The starting design was a nanobody modelled against a ferritin-like domain-containing protein from Helicobacter.

Target sequence: MNLFEWLETILQTSDIPTRFGLFEQGYQDFKHQPLAHTAQWQITPIQEPIYANICKILHPTKISRDKQLKSDQSMARFLHSIAHIEYSAFDLALDASYRFRHLPRTYYEHWLEVANEEKRHFTLLNQHLEALGYTYGDFPVHTHLFDAMKHTPLFADRMAVVHRGLEAGGLDANPFVCQKVLSSLHPLSPKILETLHIILNDEISHVQKGDIWWKYSNDSRSFVEILRQHHYPPPKILNQEARLRCGFSQEELEALQNFHKESIC

Starting nanobody: QVQLQESGGGLVQPGGSLRLSCAASGSISSLRGVGWYRQPPGKQREWVATILSLGTKIYADSVKGRFAISRDNAKNTVYLQMNDLKPEDTAVYYCNALKDSRSSWGQGTQVTVSS

Backbone model:
């Protein structure tokens, strides 16, 4: 199988069932075969998010957030925002597999596994949306993850900023997301919490992969230096236990806390 | 908008061979990919093989080493060569074409492997 023709075809296909079908077909073949290389496969620039034809795009500050998740609509809007993150992460994993060349087979195994897990997360969340009478695309979305991808064209920057940094932000947010669902007392909350637990468990391994491949790059900059250079703010709240499991050091956690203190002053 | 017509199905003994054809109404060189699917009696439709526009071929595990997908751009036709056929290969076979982001289905051709 030519890995890069297959990845490019998926990345350029907007219809979600067709995209997921193409992914499933080639992923099974990839698992059982050596990498087949075309001598040169040119990278096609990505100009717009693939979901631009499905969702209304707004600036993050203009996207409504419900204080309580009592109604089906408020729960659906909340779940939609999470489903959008998982769908965006599916694209990021495929793009990482497609854009970065001449890496060990393990690199491609890792990011295709991430893509498969993100597809599952999106599918579970979209099933909950459908149970509420909604579907993906019914609410406006932002392009934060797409923009982060575009602004990190170099391998070390991409692994540090997106796959280690922004993914770890999900670990920080998870307790608050779960508490908001739990406190809603919505009839679907128990099933939604099961999905959020699956997502958390898989997300730890995703951040670990970001950590592994950033360290593989042998970049001399610290993690905080890379965040500063790309103008990413420090996280306000850290899930320290989860980040340590992902390969963050205690010294890095302290550096992130100090970076946060600086940003306030 | 692409019209597809499958042909080449029929009755065959176990261990036999058939060649299915999927003829397209337009140029197959403009398609992103063409896939073969099958629906066994009383079962859901399942994927068999796919060929992408620049020749990448992908197979389901159940048919690897026995089936071969190919295309002839001059004839606007995609083929499925099926060898060493088994009773489990009995199904209606459909082709599916991906143009841009949309897929189109053919009407299907029956393959029966009778022991």
């Amino acid at each position: 199988m030519n890995l890069f023709e297959w990845l490019e075809t998926i990345l350029q296909t907007s219809d979600i069932p067709t995209r997921f079908g193409l992914f499933e077909q080639g992923y099974q073949d990839f698992k059982h075969q050596p990498l087949a290389h075309t001598a040169q496969w040119q990278i096609t620039p990505i100009q717009e998010p693939i979901y631009a034809n499905i969702c209304k795009i707004l600036h993050p500050t203009k996207i409504s957030r419900d204080k309580q998740l009592k109604s089906d609509q408020s729960m659906a809007r909340f779940l939609h925002s999470i489903a959008h993150i998982e769908y965006s992460a599916f694209d990021l994993a495929l793009d990482a597999s497609y854009r970065f060349r001449h890496l060990p087979r393990t690199y491609y195994e890792h990011w295709l596994e991430v893509a498969n897990e993100e597809k599952r997360h999106f599918t579970l969340l979209n099933q909950h949306l459908e149970a509420l009478g909604y579907t993906y695309g019914d609410f406006p979305v932002h392009t934060h993850l797409f923009d982060a991808m575009k602004h990190t064209p170099l391998f070390a920057d991409r692994m540090a900023v997106v796959h280690r940094g922004l993914e770890a932000g999900g670990l920080d947010a998870n307790p608050f997301v779960c508490q908001k669902v739990l406190s809603s007392l919505h009839p679907l909350s128990p099933k939604i919490l099961e999905t959020l637990h699956i997502i958390l468990n898989d997300e730890i391994s995703h951040v670990q992969k970001g950590d592994i491949w950033w360290k593989y790059s042998n970049d001399s900059r610290s993690f905080v230096e890379i965040l500063r250079q790309h103008h990413y703010p420090p996280p306000k709240i850290l899930n320290q236990e989860a980040r340590l499991r992902c390969g963050f050091s205690q010294e890095e956690l302290e550096a992130l806390q100090n970076f946060h203190k600086e940003s306030i002053c | 908008q692409v019209q597809l017509q499958e042909s080449g199905g029929g009755l065959v003994q176990p261990g036999g061979s058939l060649r299915l054809s999927c003829a397209a109404s337009g140029s197959i060189s403009s398609l992103r990919g063409v896939g073969w699917y099958r629906q066994p009696p009383g079962k859901q439709r399942e994927w068999v093989a796919t060929i992408l526009s620049l020749g990448t071929k992908i197979y389901a595990d159940s048919v690897k080493g026995r089936f071969a997908i190919s295309r002839d751009n001059a004839k606007n036709t995609v083929y499925l060569q099926m060898n060493d056929l088994k009773p489990e290969d009995t199904a209606v076979y459909y082709c599916n074409a991906l143009k841009d982001s949309r897929s189109s289905w053919g009407q299907g051709t029956q393959v029966t492997v009778s022991s």

Residues are numbered sequentially along each chain, not by an antibody scheme. The binder sat on helices near the target's N-terminus. Its CDR2 residues Ser53, Leu54 and Thr56 hydrogen-bonded to target Glu5, with Leu52 and Ile58 packed nearby. Arg32 in CDR1 reached target Gln12, while the framework met target Gln25, Asp29 and His32. All structures and binding effects here, however plausible, were computed rather than measured.

The first trial put histidine in place of Ile58 and lysine in place of Tyr59, both in CDR2. Ile58 had packed against target Met1, Gly26 and Asp29, and Tyr59 had grazed Asp29. These swaps weakened predicted affinity relative to the incumbent, the best design so far. No reliable pose emerged, so a cost from making this patch more polar was only a guess.

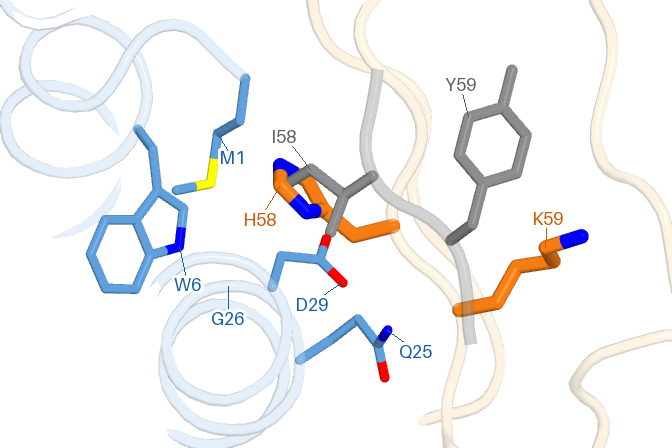
Histidine 58 and lysine 59 near target Met1, Gly26 and Asp29, with old side chains gray, new ones orange and target residues blue. The close-ups each come from a single predicted structure, whose polar contacts are dashed; the text goes by what most predictions agree on, which may be fewer bonds.

The second trial put glutamate in place of Arg32, which had hydrogen-bonded to target Gln12, and tyrosine in place of CDR3's Leu98, which had brushed target Thr9, Thr18 and Leu22. The changes decreased computed affinity, and the binder could not be placed confidently. An acid may have been unwelcome near target Glu5 and Glu8.

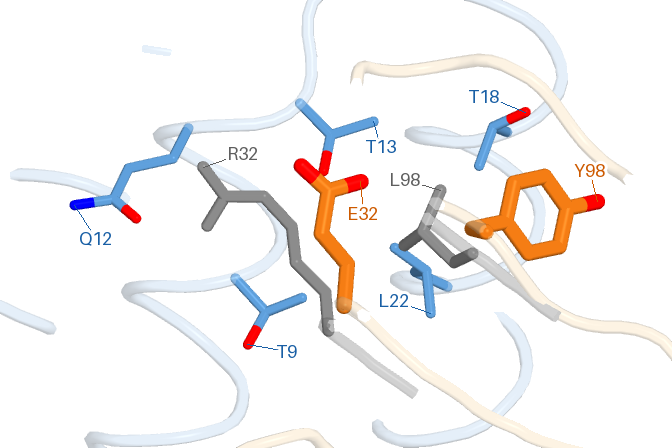
Glutamate 32 and tyrosine 98, overlaid on the earlier pose, with target Thr9, Gln12 and Leu22.

The third trial put phenylalanine in place of Leu31, alanine in place of Gly33 and tyrosine in place of Ile58. Neither CDR1 residue had touched the target steadily, while Ile58 lay against target Met1, Gly26 and Asp29. This mutant was expected to bind far more avidly, and became the incumbent. The pose shifted: Tyr58 packed against target Trp6, Leu22, Gln25 and Gly26, Ala33 grazed target Thr9, and Phe31 made no steady contact. Binder Arg32 gained salt bridges to target Glu5 and Glu8, while Trp47 and Thr50 let go of target Gln25. A broad ring plausibly suited this partly hydrophobic patch, though the swaps shared the credit.

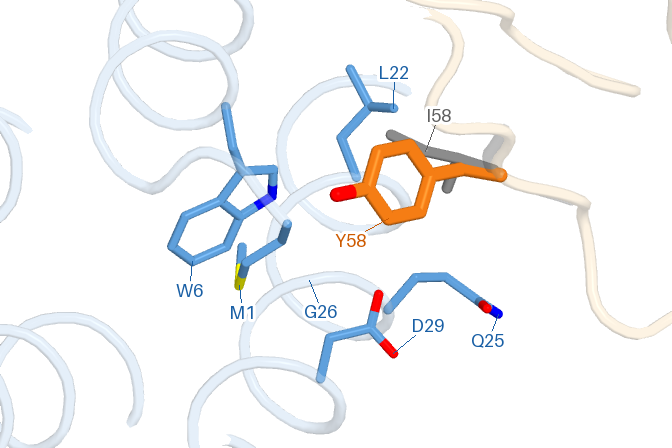
Tyrosine in place of Ile58, with the old binder overlaid on the new pose, near target Trp6, Leu22, Gln25 and Gly26.

The fourth trial put valine in place of Ala33, beside target Thr9; alanine in place of Ser53, which hydrogen-bonded to target Glu5; and arginine in place of Tyr58, on the target's Trp6 patch. The variant was predicted to be far less able to bind, and had no dependable pose. Removing both a hydroxyl and an aromatic ring probably undermined CDR2.

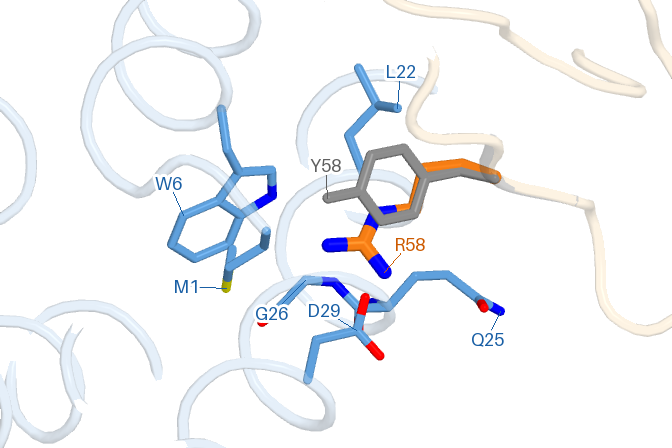
Arginine in place of Tyr58, overlaid on the earlier pose, with target Trp6, Leu22 and Gln25.

The fifth trial put isoleucine in place of Leu54, which packed against target Asn2, Glu5 and Trp41, and glycine in place of CDR3's Ser101, which rested on target Gln12. In the modelling, this binder badly underperformed the incumbent and found no convincing position. Isoleucine branches nearer the backbone, which might have disturbed that backbone's hydrogen bond to target Glu5, while glycine might have loosened CDR3.

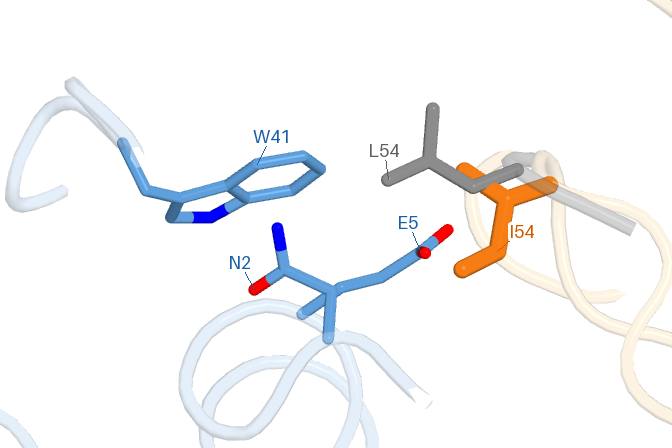
Isoleucine in place of Leu54, with target Asn2, Glu5 and Trp41.

The sixth trial put leucine in place of Phe31, which lacked steady target contact, and alanine in place of Ser101, against target Gln12. The pair weakened predicted affinity. Ala101 still packed on Gln12 and Leu31 stayed clear of the target, so the contacts did not explain the loss.

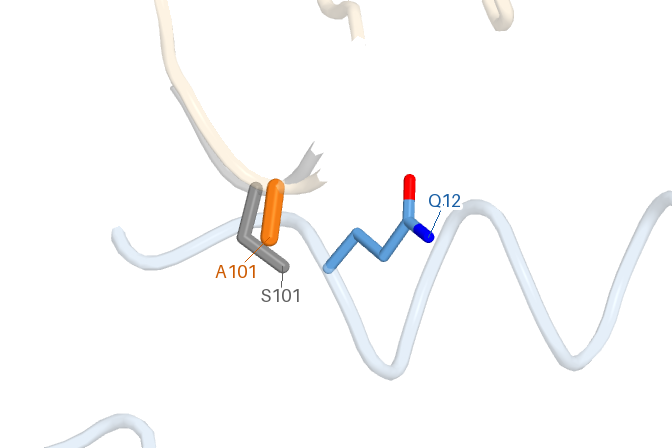
Alanine in place of Ser101, with target Gln12.

The seventh trial put histidine in place of Leu52, which lay on target Glu5 and Thr9, and arginine in place of Leu54, against target Asn2, Glu5 and Trp41. Computed affinity fell sharply, with no trustworthy pose. Arginine might seem a natural partner for glutamate, but the leucines' close packing probably mattered more.

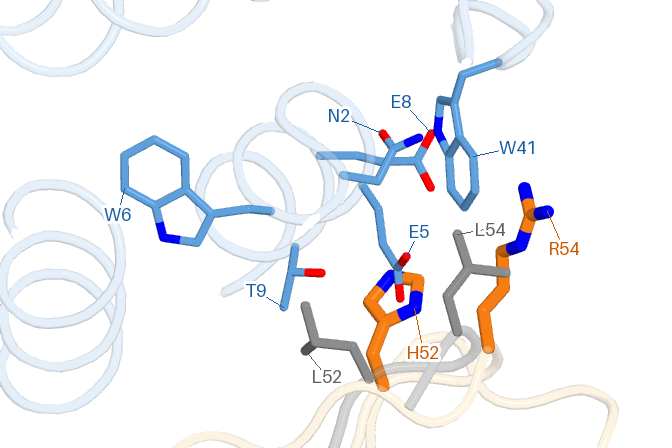
Histidine 52 and arginine 54, with target Glu5, Thr9 and Trp41.

The eighth trial put lysine in place of Leu52 and methionine in place of Leu54, both flanking target Glu5, and histidine in place of CDR3's Asp100, which skimmed target Gln12. The mutant was expected to bind far less avidly than the incumbent, and its position was uncertain. Long, flexible side chains may have fitted poorly where compact leucines had sat.

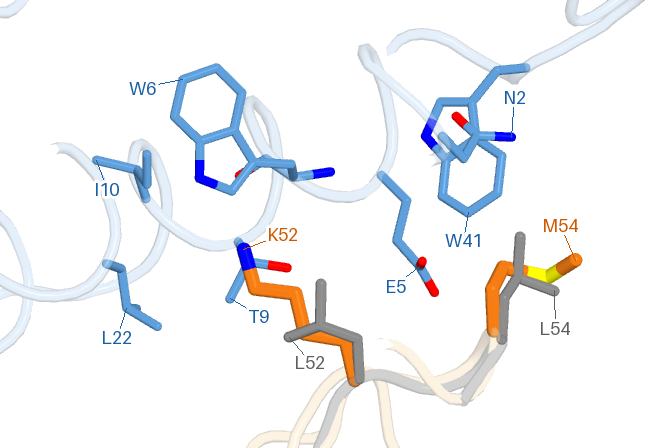
Lysine 52 and methionine 54, overlaid on the earlier pose, with target Glu5, Trp6, Thr9 and Trp41.

The ninth trial put leucine in place of Arg32 and aspartate in place of CDR3's Ser103. Arg32 had packed against target Thr9 and Trp41 and salt-bridged Glu5 and Glu8, while Ser103 had no steady partner. The variant was predicted to be better able to bind, and took over as incumbent. Leu32 packed against target Glu8, Thr9, Gln12 and Trp41, and Asp103 grazed target Ser14. Binder Asp100 gained a backbone hydrogen bond to target Gln12, although Asp61 and Lys64 lost their bonds to target Gln25. Exposed salt bridges compete with water, so hydrophobic packing may have been worth more, but neither swap was tested alone.

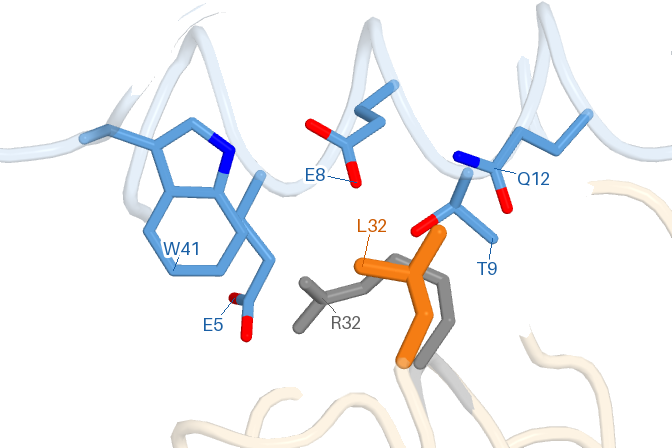
Leucine in place of Arg32, with target Glu5, Glu8, Thr9, Gln12 and Trp41.

The tenth trial put glycine in place of Ser53 and aspartate in place of Ser101. Ser53 had bonded to target Glu5 through both backbone and side chain, and Ser101 to target Gln12 through its backbone. This binder was computed to underperform the incumbent. Both backbone bonds survived, but the hydroxyl's bond to Glu5 vanished, as did binder Asp100's bond to Gln12. Either loss could have contributed.

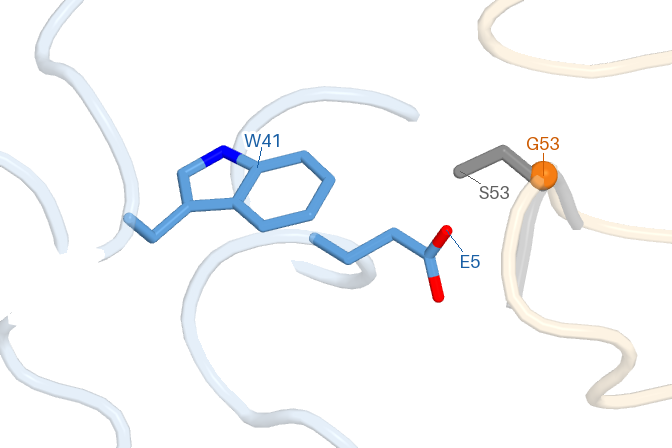
Glycine in place of Ser53, with target Glu5 and Trp41.

The eleventh trial put tryptophan in place of CDR2's Thr50, which touched target Leu22, and tyrosine in place of Leu54, against target Asn2, Glu5 and Trp41. The swaps greatly weakened predicted affinity. Tyr54 kept the leucine's contacts, and Trp50 spread across target Thr9, Thr13, Thr18 and Leu22. However, binder Trp47, Leu52 and Tyr58 lost target Gly21, Trp6 and Gly26, respectively, suggesting that the added bulk pried neighbours away.

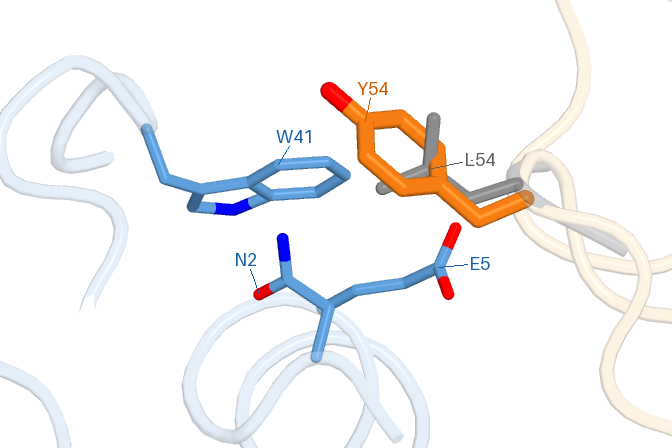
Tyrosine in place of Leu54, with target Asn2, Glu5 and Trp41.

The twelfth trial put isoleucine in place of Leu32, glutamine in place of Leu52 and glutamate in place of Asp100. These had touched, respectively, the target's Glu8, Thr9, Gln12 and Trp41; its Glu5, Trp6 and Thr9; and its Gln12. Modelled affinity dropped steeply. Ile32 traded Gln12 for Glu5, Glu100 kept the backbone bond, and binder Tyr58 slipped off target Gly26. Gln52 hydrogen-bonded to target Thr9 and the Glu5 backbone but left Trp6, so polar bonds apparently did not repay the lost packing.

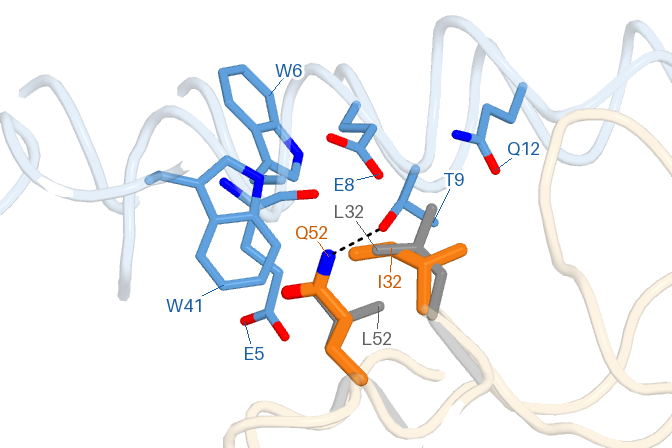
Isoleucine 32 and glutamine 52, with target Glu5, Trp6, Thr9 and Gln12.

The thirteenth trial put asparagine in place of CDR2's Thr56, by then only brushing target Met1 and Glu5, and glutamate in place of Asp103, near target Ser14. The mutant was expected to bind about as well as the incumbent, which stayed. Asn56 remained peripheral, while the longer Glu103 hydrogen-bonded to Ser14. Gains and losses elsewhere seemed to cancel: binder Ser101 gained a bond to target Gln12, for example, while Asp100 lost one.

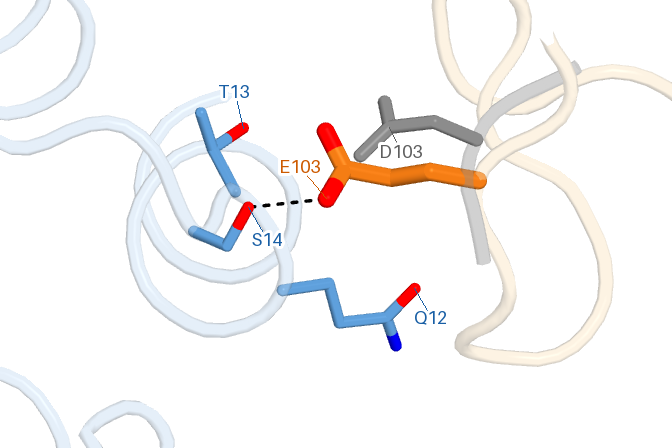
Glutamate in place of Asp103, with target Gln12, Thr13 and Ser14.

The fourteenth trial restored three starting residues: arginine in place of Leu32, glycine in place of Ala33 and isoleucine in place of Tyr58. The outgoing trio had touched the target around Trp41, Thr9 and Trp6, respectively. The variant was predicted to be far less able to bind, and lacked a reliable pose. Phe31 and Asp103 apparently could not sustain the earlier gains by themselves.

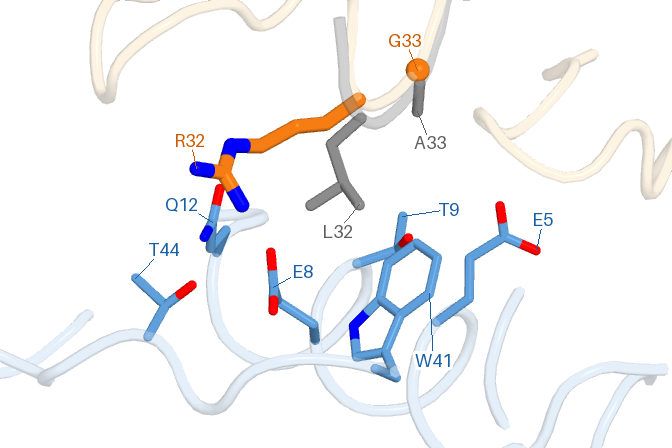
Arginine 32 and glycine 33, overlaid on the earlier pose, with target Glu8, Thr9, Gln12 and Trp41.

The fifteenth trial put phenylalanine in place of Leu52, leucine in place of Ser53 and isoleucine in place of Asp100. Leu52 had packed against target Glu5, Trp6 and Thr9, while the others hydrogen-bonded to target Glu5 and Gln12, respectively. This binder fell far short of the incumbent in the predictions and could not be placed reliably. Crowding and the missing hydroxyl may have outweighed the extra hydrophobic surface.

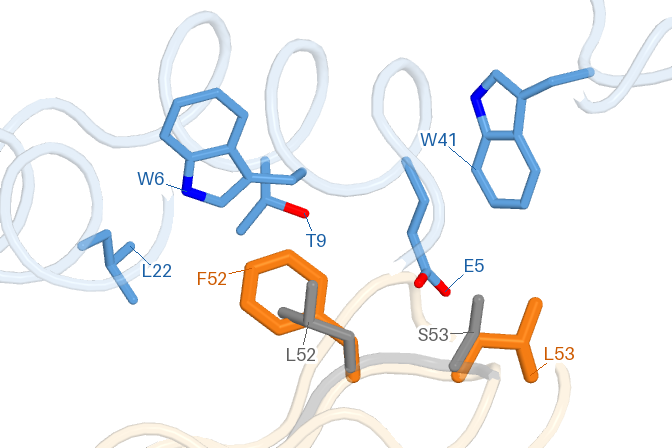
Phenylalanine 52 and leucine 53, overlaid on the earlier pose, with target Glu5, Trp6 and Thr9.

The sixteenth trial put methionine in place of Tyr58, on the target's Trp6 patch; arginine in place of Tyr59, whose backbone bonded to target Gln25; and alanine in place of Asp103, near target Ser14. Predicted affinity weakened greatly. The binder moved to another site, with Met58 against target Pro175, Cys178 and Gln179, and Arg59 and Ala103 grazing target Gln179 and Pro190. Losing both tyrosines plausibly removed an anchor.

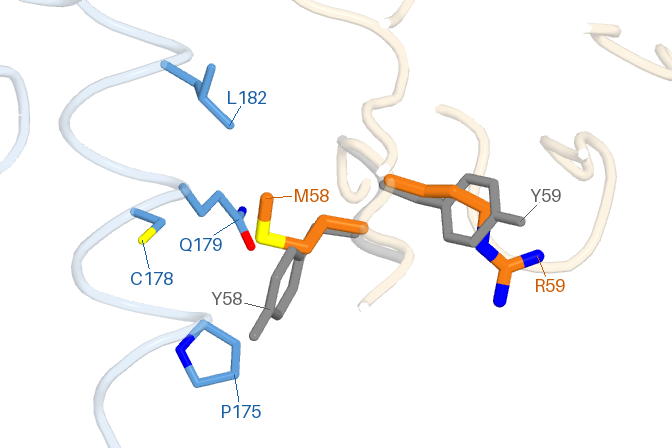
Methionine 58 and arginine 59, with the old binder overlaid on the new pose, near target Pro175, Cys178 and Gln179.

The seventeenth trial put isoleucine in place of both Leu52 and Leu54, and threonine in place of Ser53, all gathered around target Glu5. These changes sharply decreased computed affinity and left no credible pose. Each preserved the chemistry but added a branch beside the backbone, which suggested that shape mattered here.

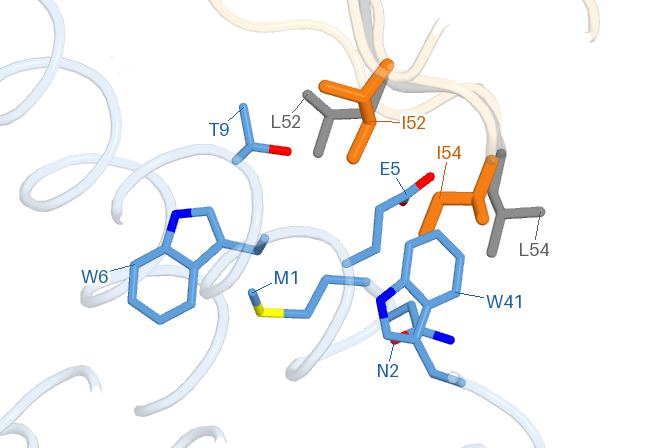
Isoleucines 52 and 54, overlaid on the earlier pose, with target Glu5, Trp6, Thr9 and Trp41.

The best design overall came from the ninth trial and carried Phe31, Leu32, Ala33, Tyr58 and Asp103. It had a confidently modelled interface and was predicted to bind far better than the start.

Final nanobody: QVQLQESGGGLVQPGGSLRLSCAASGSISSFLAVGWYRQPPGKQREWVATILSLGTKYYADSVKGRFAISRDNAKNTVYLQMNDLKPEDTAVYYCNALKDSRDSWGQGTQVTVSS

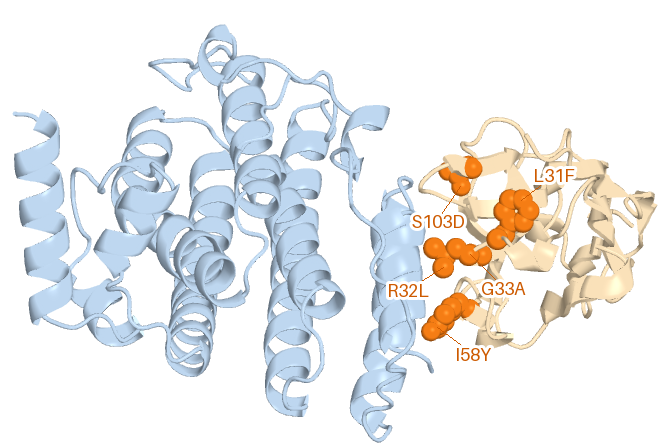
The whole final complex, with the target pale blue, the binder pale orange and side chains that differ from the start as orange spheres.

Because swaps came in groups, preferences at single positions remained inferences. The predictions favored a binder with Leu52, Ser53 and Leu54 around target Glu5, the leucines packing against target Trp6 and Trp41 and the serine supplying a small hydrogen-bond donor. They favored an aromatic tyrosine at binder position 58, over target Trp6 and Leu22, and leucine at 32, between target Gln12 and Trp41. Alanine at 33 and phenylalanine at 31 accompanied the gains despite little or no direct contact. Backbone hydrogen bonds from binder Tyr59 to target Gln25, and from Asp100 and Ser101 to target Gln12, rounded out the interface, while binder positions 56 and 103 seemed tolerant of similar polar residues. The predictions argued against charge, extra bulk or altered branching at binder positions 52 to 54, against tryptophan at 50, and against giving up the tyrosine at 58.